# Editing a nanobody against a helical HPt domain

How does a binder grip a surface that is partly greasy and partly charged? On this HPt domain-containing protein from a Gammaproteobacteria bacterium, the site mixes nonpolar helix side chains with acidic residues and the exposed backbone of short loops. Covering the nonpolar parts releases water, but any polar group buried along the way needs a new partner.

The binder is a 120-residue nanobody with three binding loops, CDR1 to CDR3, numbered sequentially along its chain. Every structure and binding effect here is a computer prediction, not a measurement.

Target sequence: MPDESDIQARLQALRTAYAEQLPDKLAEVARQWAGMQAQPWSPEQAAVLHRQLHTLAGSAPTFGFADIGRRARQAERLLKAWSNALHGPGEGEAAELNGHIQALCTGHGDLRA

Starting nanobody: QVQLQESGGGLVQAGGSLRLSCAASGSIPGIFVMGWYRQAPGKQRELVAHSFSNGNIVYADSVKGRFTISRDNAKNTVYLQMNSLKPEDTAVYYCNAYILLPGLELERYWGQGTQVTVSS

Modelled complex:
């Protein structure tokens, strides 16, 4: 029968696999948002970004990345305010989401040179 | 533009130690992750260790307790201290970084690789 040490090893392997994939997941979020900014507003593309952020917000805390999860939820909530509109965000609103996604990808609120 | 430069590889006897270094150079606004992968002949490249900007560190199970990753953010440099080396650790070790470029481009970079050979 499995003992506690076997279960902990399996849990650690899952956390390690998540951590290995996390930078690629964040790169995909950044790429999705950048691509959206290069094209006319698309509710379909906003839904893709929303699902990516929602999944990160739900999964990251479970695997030891609670700060990533909180930041993803902040970005998700901001995006949701626009996702039901017929029009995309204005320049100021787009800059705000851009800042949240940058913070998500760097661990900080601002880029540092 | 961005370059990763490894150093510190070489030939060592089983039980010995090596320290790898990797410095990132160029215009680097921020580094999300720095770490190490390795690839032995005939095998897939595998994660050795990641150091995240938030302080989280992840090791492959095969190196836990023997390898230590550390990071000097001021120098954009990551180190891998490898102790109690085994012949199974023989591989090319690659530095890896995820760097956020202007325009929200979070990109993955690889170094050229440095050979580590552990003889019995």
């Amino acid at each position: 029968m499995p003992d506690e040490s076997d279960i902990q090893a399996r849990l650690q392997a899952l956390r390690t696999a998540y951590a290995e994939q996390l930078p690629d997941k964040l790169a995909e979020v950044a790429r999705q948002w950048a691509g959206m900014q290069a094209q006319p507003w698309s509710p379909e593309q906003a839904a893709v970004l929303h699902r990516q952020l929602h999944t990160l917000a739900g999964s990251a805390p479970t695997f030891g990345f609670a700060d990533i999860g909180r930041r993803a939820r902040q970005a998700e909530r901001l995006l949701k305010a626009w996702s039901n509109a017929l029009h995309g965000p204005g320049e100021g609103e787009a800059a705000e989401l851009n800042g949240h996604i940058q913070a998500l990808c760097t661990g900080h609120g601002d880029l540092r040179a | 533009q961005v370059q990763l430069q490894e150093s510190g590889g070489g030939l060592v006897q089983a039980g010995g130690s090596l320290r790898l270094s990797c410095a990132a150079s160029g215009s680097i606004p921020g580094i999300f992750v720095m770490g190490w992968y390795r690839q032995a002949p005939g095998k897939q490249r595998e994660l050795v260790a990641h150091s995240f900007s938030n302080g989280n560190i992840v090791y492959a199970d095969s190196v836990k307790g023997r390898f230590t990753i550390s990071r000097d953010n001021a120098k954009n440099t990551v180190y891998l201290q490898m102790n109690s080396l085994k012949p199974e650790d023989t591989a090319v070790y690659y530095c890896n970084a995820y760097i956020l470029l202007p325009g929200l481009e979070l990109e993955r970079y690889w170094g050229q690789g440095t050979q580590v050979t552990v003889s019995s």

Each variant is made from, and compared with, the baseline, meaning the best design so far. Edits are always in the binder.

## Variant 1: P29→F

Problem: P29 in CDR1 only grazes the target's last residues, R112 and A113. How does P29→F affect the predicted bound state?

Solution: It is predicted to be strongly destabilised, and no reliable pose emerges. Such faint contacts do not explain the loss, though exchanging proline for a bulky aromatic may disturb the loop. The baseline stays.

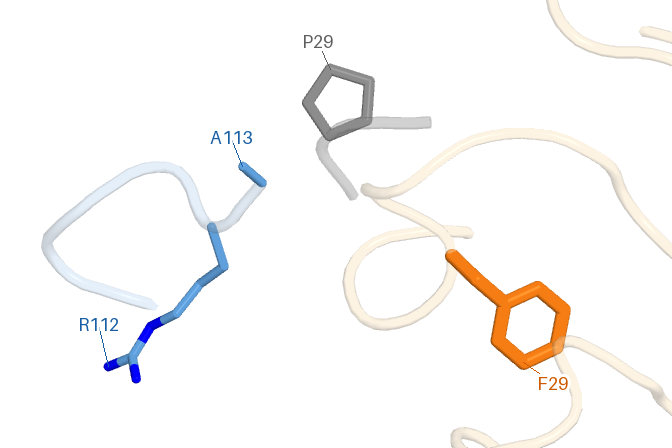
P29→F laid onto the earlier pose near target R112 and A113, with the old side chain gray, the new one orange and target residues blue. The close-ups each come from a single predicted structure, whose polar contacts are dashed; a bond that most other predictions lack is treated as absent in the text.

## Variant 2: I28→V, N54→L, L104→R

Problem: I28 in CDR1 has no steady target contact, N54 in CDR2 hydrogen-bonds to target D67, and L104 in CDR3 rests against target I101 and Q102. Is predicted binding preserved with I28→V, N54→L and L104→R?

Solution: No, predicted binding is reduced, and the pose is uncertain. Leucine cannot make the side-chain hydrogen bond, and arginine brings charge to a largely nonpolar contact. Either could matter, but the edits cannot be separated, and none is kept.

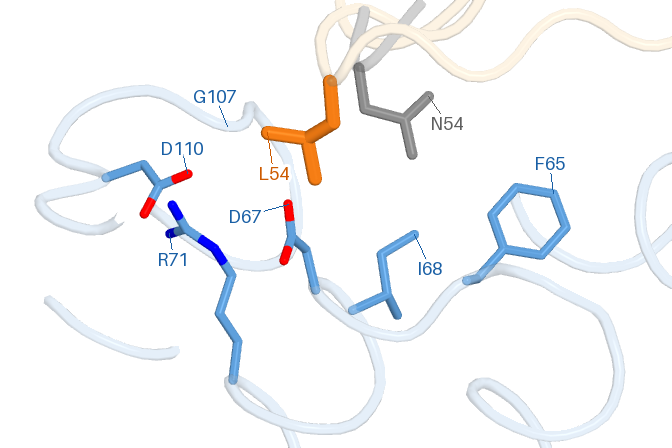
N54→L with target F65, D67, I68, R71, G107 and D110.

## Variant 3: L100→F

Problem: L100 in CDR3 lies against target C105 and T106, at the end of a helix. Is predicted binding worse or better with L100→F?

Solution: It is predicted to be far worse, with no dependable pose. A rigid ring may be too large for the space leucine fills, so the edit is dropped.

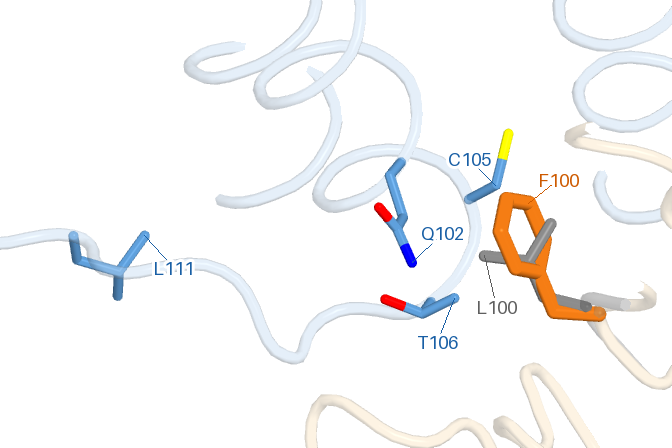
L100→F with target Q102, C105, T106 and L111.

## Variant 4: L106→P

Problem: L106 in CDR3 covers target L26, A27 and C105, bridging two helices. Could you check whether the L106→P version is a better predicted binder than the baseline?

Solution: No, it is predicted to be a much poorer binder, and cannot be placed with confidence. Proline has less reach and constrains the backbone, so it probably spoils both the nonpolar fit and the loop's shape. Leucine stays.

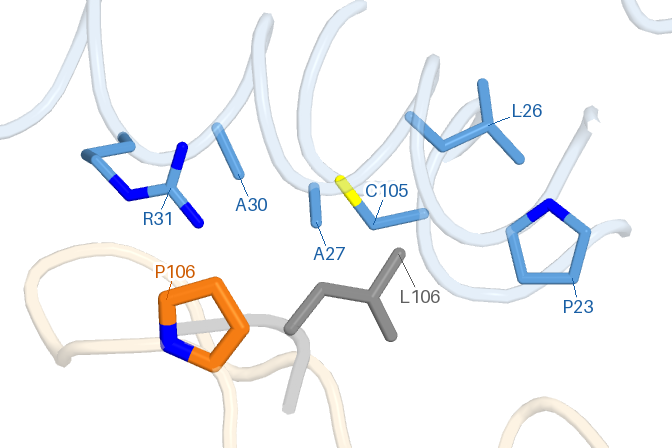
L106→P with target P23, L26, A27, A30, R31 and C105.

## Variant 5: Y98→L

Problem: Y98 in CDR3 leans on target P23 and D24 and hydrogen-bonds to D24. How would you characterise the impact of Y98→L on the modelled bound state?

Solution: The modelled state is greatly destabilised, leaving no trustworthy pose. Tyrosine offers a flat ring to the proline and a hydroxyl to the acid. Leucine supplies neither, which likely explains the loss. The baseline is unchanged.

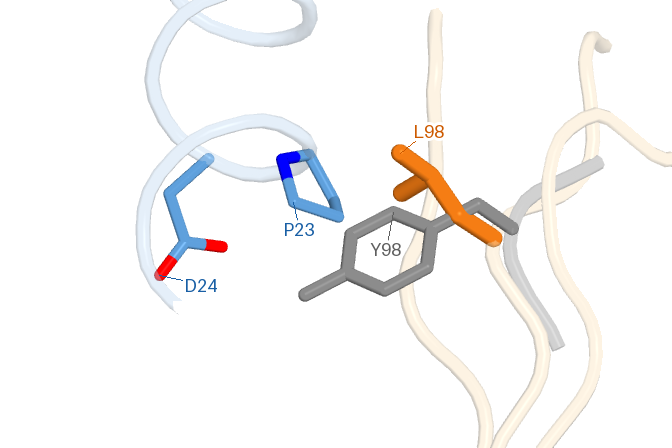
Y98→L with target P23 and D24.

## Variant 6: P29→L, F32→L, N56→S

Problem: In CDR1, P29 brushes the target's tail and F32 covers target P23, L26 and C105. In CDR2, N56 touches target F65 and hydrogen-bonds to the backbone of G64. Does predicted binding survive P29→L, F32→L and N56→S?

Solution: Predicted binding is preserved and improved. L29 lightly touches target Q102, L32 keeps all three of phenylalanine's partners, and S56 holds F65 but loses the G64 bond. Binder V58 leaves target A19, and the salt bridge from binder R108 to target D24 disappears. These contacts do not explain the gain, and no single edit can take the credit. All three enter the new baseline.

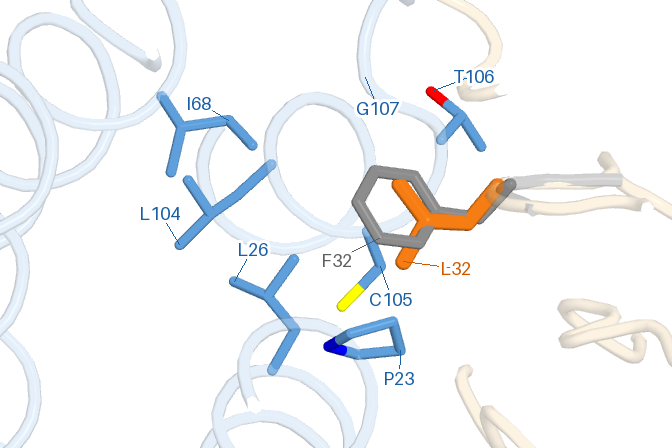
F32→L with target P23, L26, I68 and L104 through G107.

## Variant 7: L100→T

Problem: Binder L100 still sits against target C105 and T106. Is binding expected to be worse or better with L100→T?

Solution: Neither; predicted binding is about unchanged. T100 keeps the T106 contact and hydrogen-bonds to the backbone of C105, while binder N54 loses a contact with target H108. The new bond may offset the smaller nonpolar surface, suggesting that this position accepts a smaller residue more readily than a ring. The baseline keeps leucine.

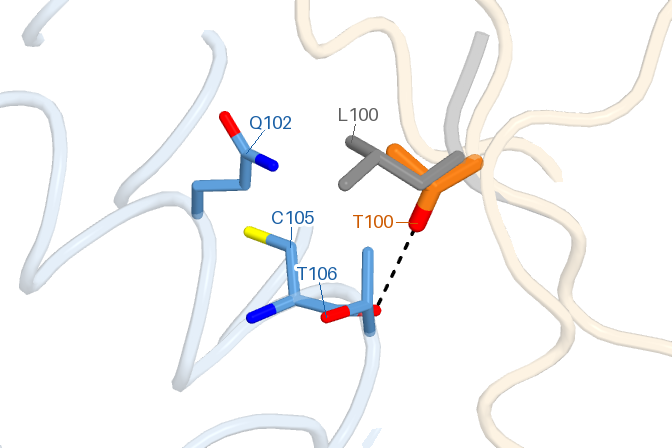
L100→T with target Q102, C105 and T106.

## Variant 8: L29→P, L32→F, S53→G

Problem: Binder L29 grazes target Q102, and L32 covers target P23, L26 and C105. S53 in CDR2 hydrogen-bonds to the backbone of target T106 and, through its own backbone, to H108. Do L29→P, L32→F and S53→G make a better predicted binder than the baseline?

Solution: No, they make a poorer predicted binder. P29 has no steady contact, while F32 adds target I68, T106 and G107, and binder V58 regains A19. G53 loses both hydrogen bonds and only skims its former partners. The cost could lie in those bonds, in undoing the CDR1 edits, or in both. None of the three is kept.

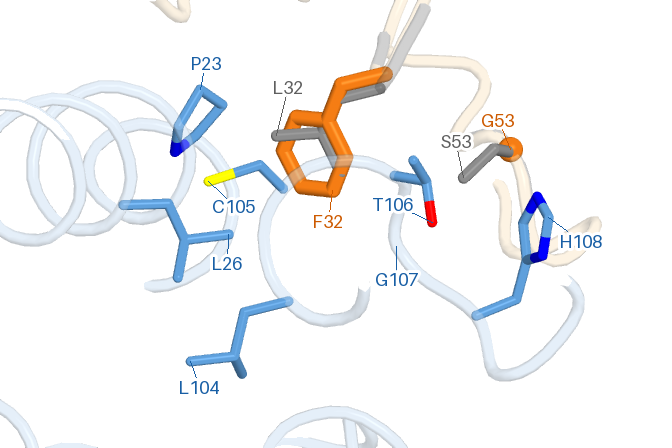
L32→F and S53→G with target P23, L26 and L104 through H108.

## Variant 9: S53→T

Problem: Binder S53 makes its two hydrogen bonds, to target T106 and H108. What does S53→T alone do to the computed bound state?

Solution: The computed state is destabilised. T53 keeps the T106 bond and touches G107, but the H108 bond goes, as does binder N54's packing against H108. The extra methyl group may nudge CDR2 away from this target loop. Serine stays.

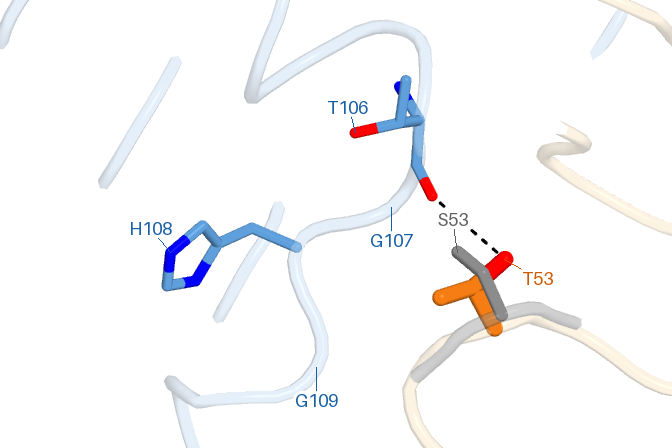
S53→T with target T106, G107, H108 and G109.

## Variant 10: E105→T

Problem: E105 in CDR3 has no lasting contact with the target. Is predicted binding preserved in the E105→T variant?

Solution: Yes, predicted binding is essentially preserved. T105 also stays clear of the target, which probably explains the tolerance. Binder L100 gains target Q102 and binder L104 gains target N98, while N54 loses its packing against H108. The edit is not carried forward.

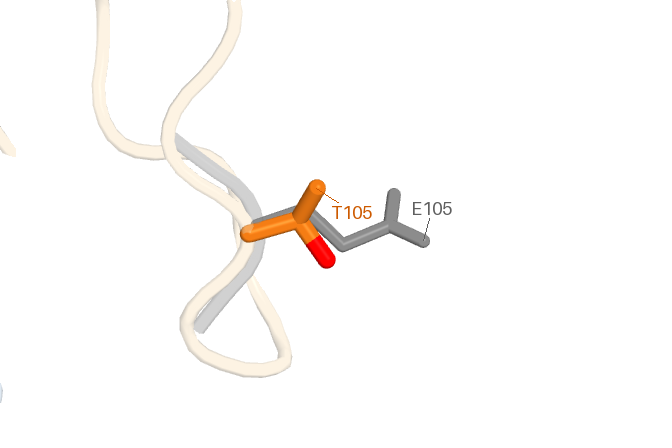
E105→T, with no target residue close enough to draw.

## Variant 11: Y98→D

Problem: Binder Y98 touches target P23 and hydrogen-bonds to target D24. Is modelled binding worse or better with Y98→D?

Solution: Modelled binding is worse. The nanobody adopts a different pose, in which D98 has no steady contact. Aspartate would face another negative charge in the original pose and, like leucine, lacks the ring and hydroxyl that seem to suit this spot. Tyrosine stays.

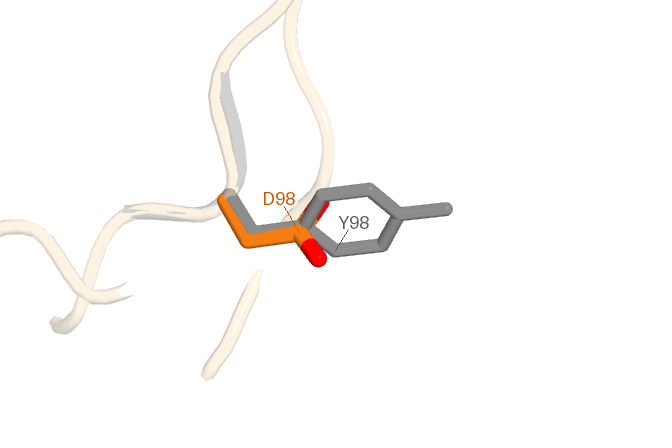
Y98→D, with the old binder laid onto the new pose and no target residue close enough to draw.

## Variant 12: F52→M, N54→S, L106→M

Problem: F52 in CDR2 covers target A19, P23 and F65. N54 lies against target H108 and bonds to it through the binder's backbone, and L106 covers target L26, A27 and C105. Would F52→M, N54→S and L106→M be expected to beat the baseline?

Solution: No, this is a far poorer predicted binder, with no convincing pose. Two well-defined nonpolar shapes become flexible methionines, which may loosen the fit, but this variant cannot tell us which edit is responsible. All are dropped.

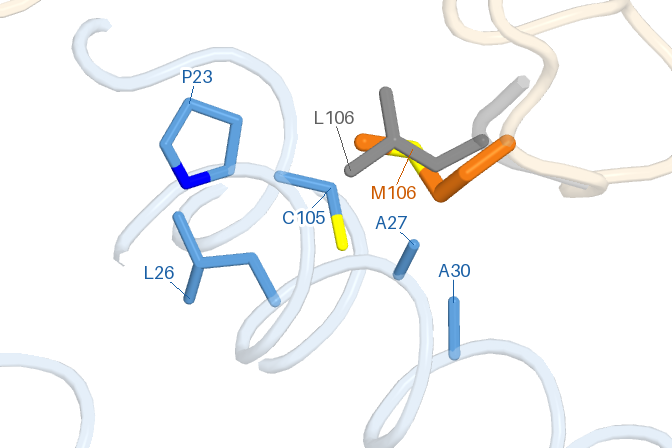
L106→M laid onto the earlier pose, with target P23, L26, A27, A30 and C105.

## Variant 13: F52→P

Problem: The ring of binder F52 spans target A19, P23 and F65. How does the predicted bound state respond to F52→P?

Solution: Its predicted stability is about unaltered, but the pose changes. P52 makes only a glancing contact with target R10. Because the nanobody sits differently, the tie does not show that the original interface can spare phenylalanine. The baseline stands.

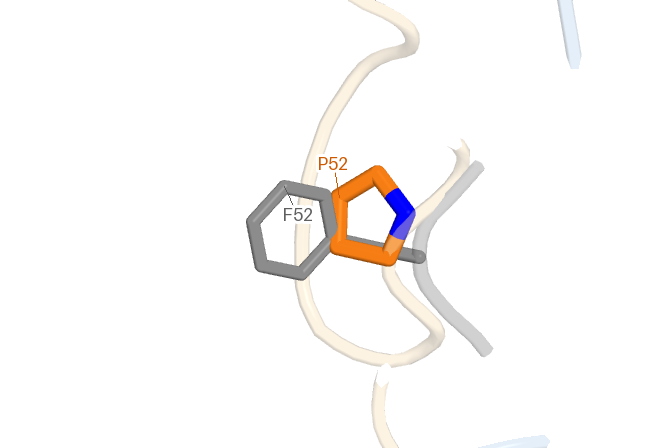
F52→P, with the old binder laid onto the new pose and no target residue near enough to show.

## Variant 14: N54→Y

Problem: Binder N54 touches target H108 and makes a backbone hydrogen bond to it. Is predicted binding preserved with N54→Y?

Solution: It is preserved and improved in the prediction. Y54 nestles against target D67, I68, R71 and G107 and hydrogen-bonds to the backbone of target L104. Its ring likely fills space that asparagine leaves open, while its hydroxyl finds a polar partner.

The rest of the interface adjusts. Binder F52 trades target A19 for L22, L100 gains Q102, and binder L104 gains W33, while L32 loses C105 and framework L47 loses E20. This variant becomes the baseline.

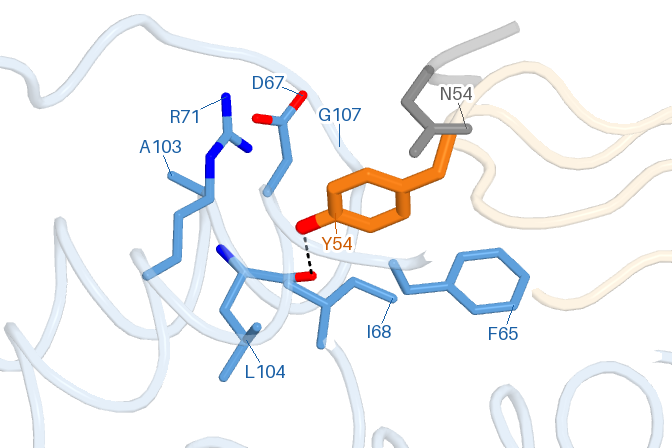
N54→Y with target F65, D67, I68, R71, A103, L104 and G107.

## Variant 15: L29→S, L100→N, L106→M

Problem: Binder L29 now rests on target Q102, L100 on Q102 and T106, and L106 on L26 and A27. Is predicted binding worse or better with L29→S, L100→N and L106→M?

Solution: It is predicted to be far worse. S29 loses steady contact, N100 keeps only T106, and M106 trades L26 for C105. Binder L104 also leaves target W33, although L47, F52 and V58 pick up contacts. Lost nonpolar packing is a plausible cause, but the edits are confounded here, and none is kept.

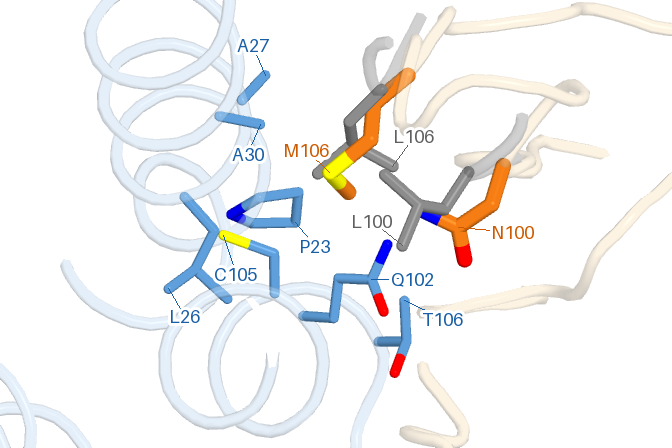
L106→M and L100→N with target P23, L26, A27, A30, Q102, C105 and T106.

## Variant 16: L106→M

Problem: Binder L106 lies against target L26 and A27. With L106→M alone, is the nanobody a better predicted binder than the baseline?

Solution: No, it is predicted to be much poorer. M106 again touches A27 and C105 but leaves L26, and binder L104 again loses W33. Since proline also fares badly, this patch seems to need leucine's branched shape as well as its nonpolar character. This edit could by itself account for the losses in variants 12 and 15, so those say little about their other edits. Leucine stays.

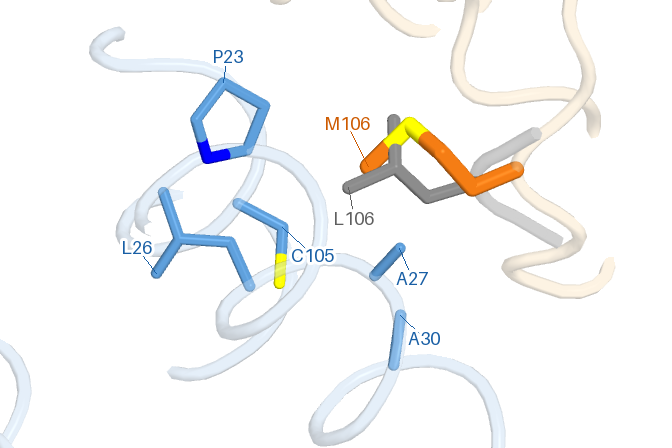
L106→M with target P23, L26, A27, A30 and C105.

## Variant 17: S56→N

Problem: In the current baseline, S56 in CDR2 has no steady target contact. What is the impact of S56→N on the modelled bound state?

Solution: The modelled state is stabilised. N56 recovers the hydrogen bond to the backbone of target G64 and the contact with F65, probably because its amide reaches further than serine's hydroxyl. In the framework, Y37 now hydrogen-bonds to target E20 and L47 touches it again. Binder L32 trades target T106 for C105, while L29 loses Q102 and F52 loses L22.

This hints that variant 6 gained from its CDR1 edits, although position 54 has changed since then. N56 joins the new baseline.

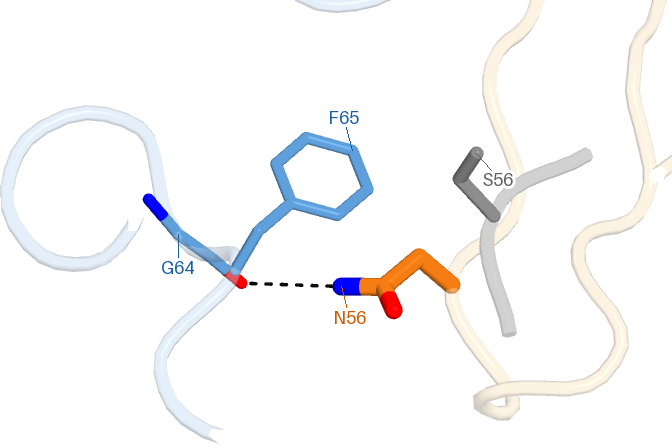
S56→N with target G64 and F65.

## Variant 18: V58→Q

Problem: V58 in CDR2 makes only faint contact with target T16 and A19. Does predicted binding hold up with V58→Q?

Solution: Yes, predicted binding is essentially preserved. Q58 settles against A19, but this peripheral contact seems to add little. The baseline keeps valine.

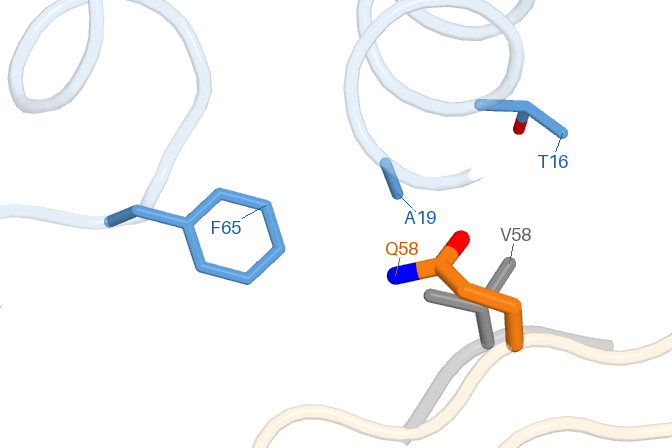
V58→Q with target T16, A19 and F65.

## The resulting design

The best design is variant 17, which differs from the start by P29→L, F32→L and N54→Y, with position 56 back to asparagine. It is predicted to bind far better than the starting nanobody, and its modelled interface is confident.

Final nanobody: QVQLQESGGGLVQAGGSLRLSCAASGSILGILVMGWYRQAPGKQRELVAHSFSYGNIVYADSVKGRFTISRDNAKNTVYLQMNSLKPEDTAVYYCNAYILLPGLELERYWGQGTQVTVSS

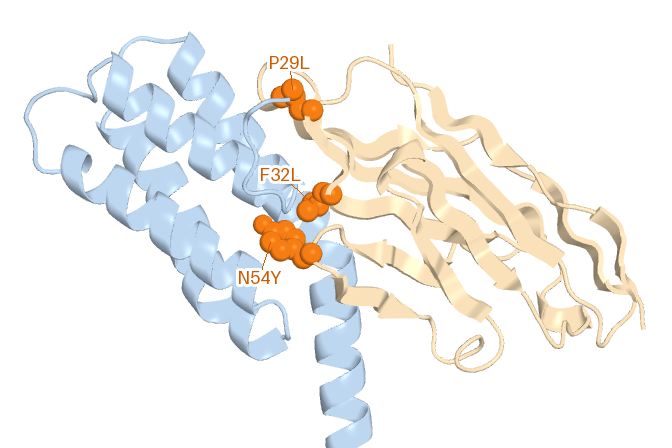
The whole final complex, with the target pale blue, the binder pale orange and side chains that differ from the start as orange spheres.

## What this target wants from a binder

The predictions favor close-fitting nonpolar side chains over target P23, L26, A27 and C105. Binder L32, V33, F52 and L106 cover this patch, with L100 and L104 extending along the helix around target Q102. Leucine is strongly favored at binder position 106, whereas position 100 accepts leucine or threonine. The leucines at 29 and 32 arrive together, so their separate worth is unknown.

Around that patch, the predictions favor polar groups with the right reach. Binder Y98 pairs with target P23 and D24, and Y54 lies by I68 and R71 while bonding to the backbone of target A103 and L104. Binder S53 and N56 bond to the backbone of target T106 and G64, respectively, and framework Y37 and L47 meet target E20.

In the binder, the predictions argue against phenylalanine at 29 or 100, proline or methionine at 106, leucine or aspartate at 98, and threonine at 53. Positions 58 and 105 tolerate the edits tried and appear to carry little of the interface.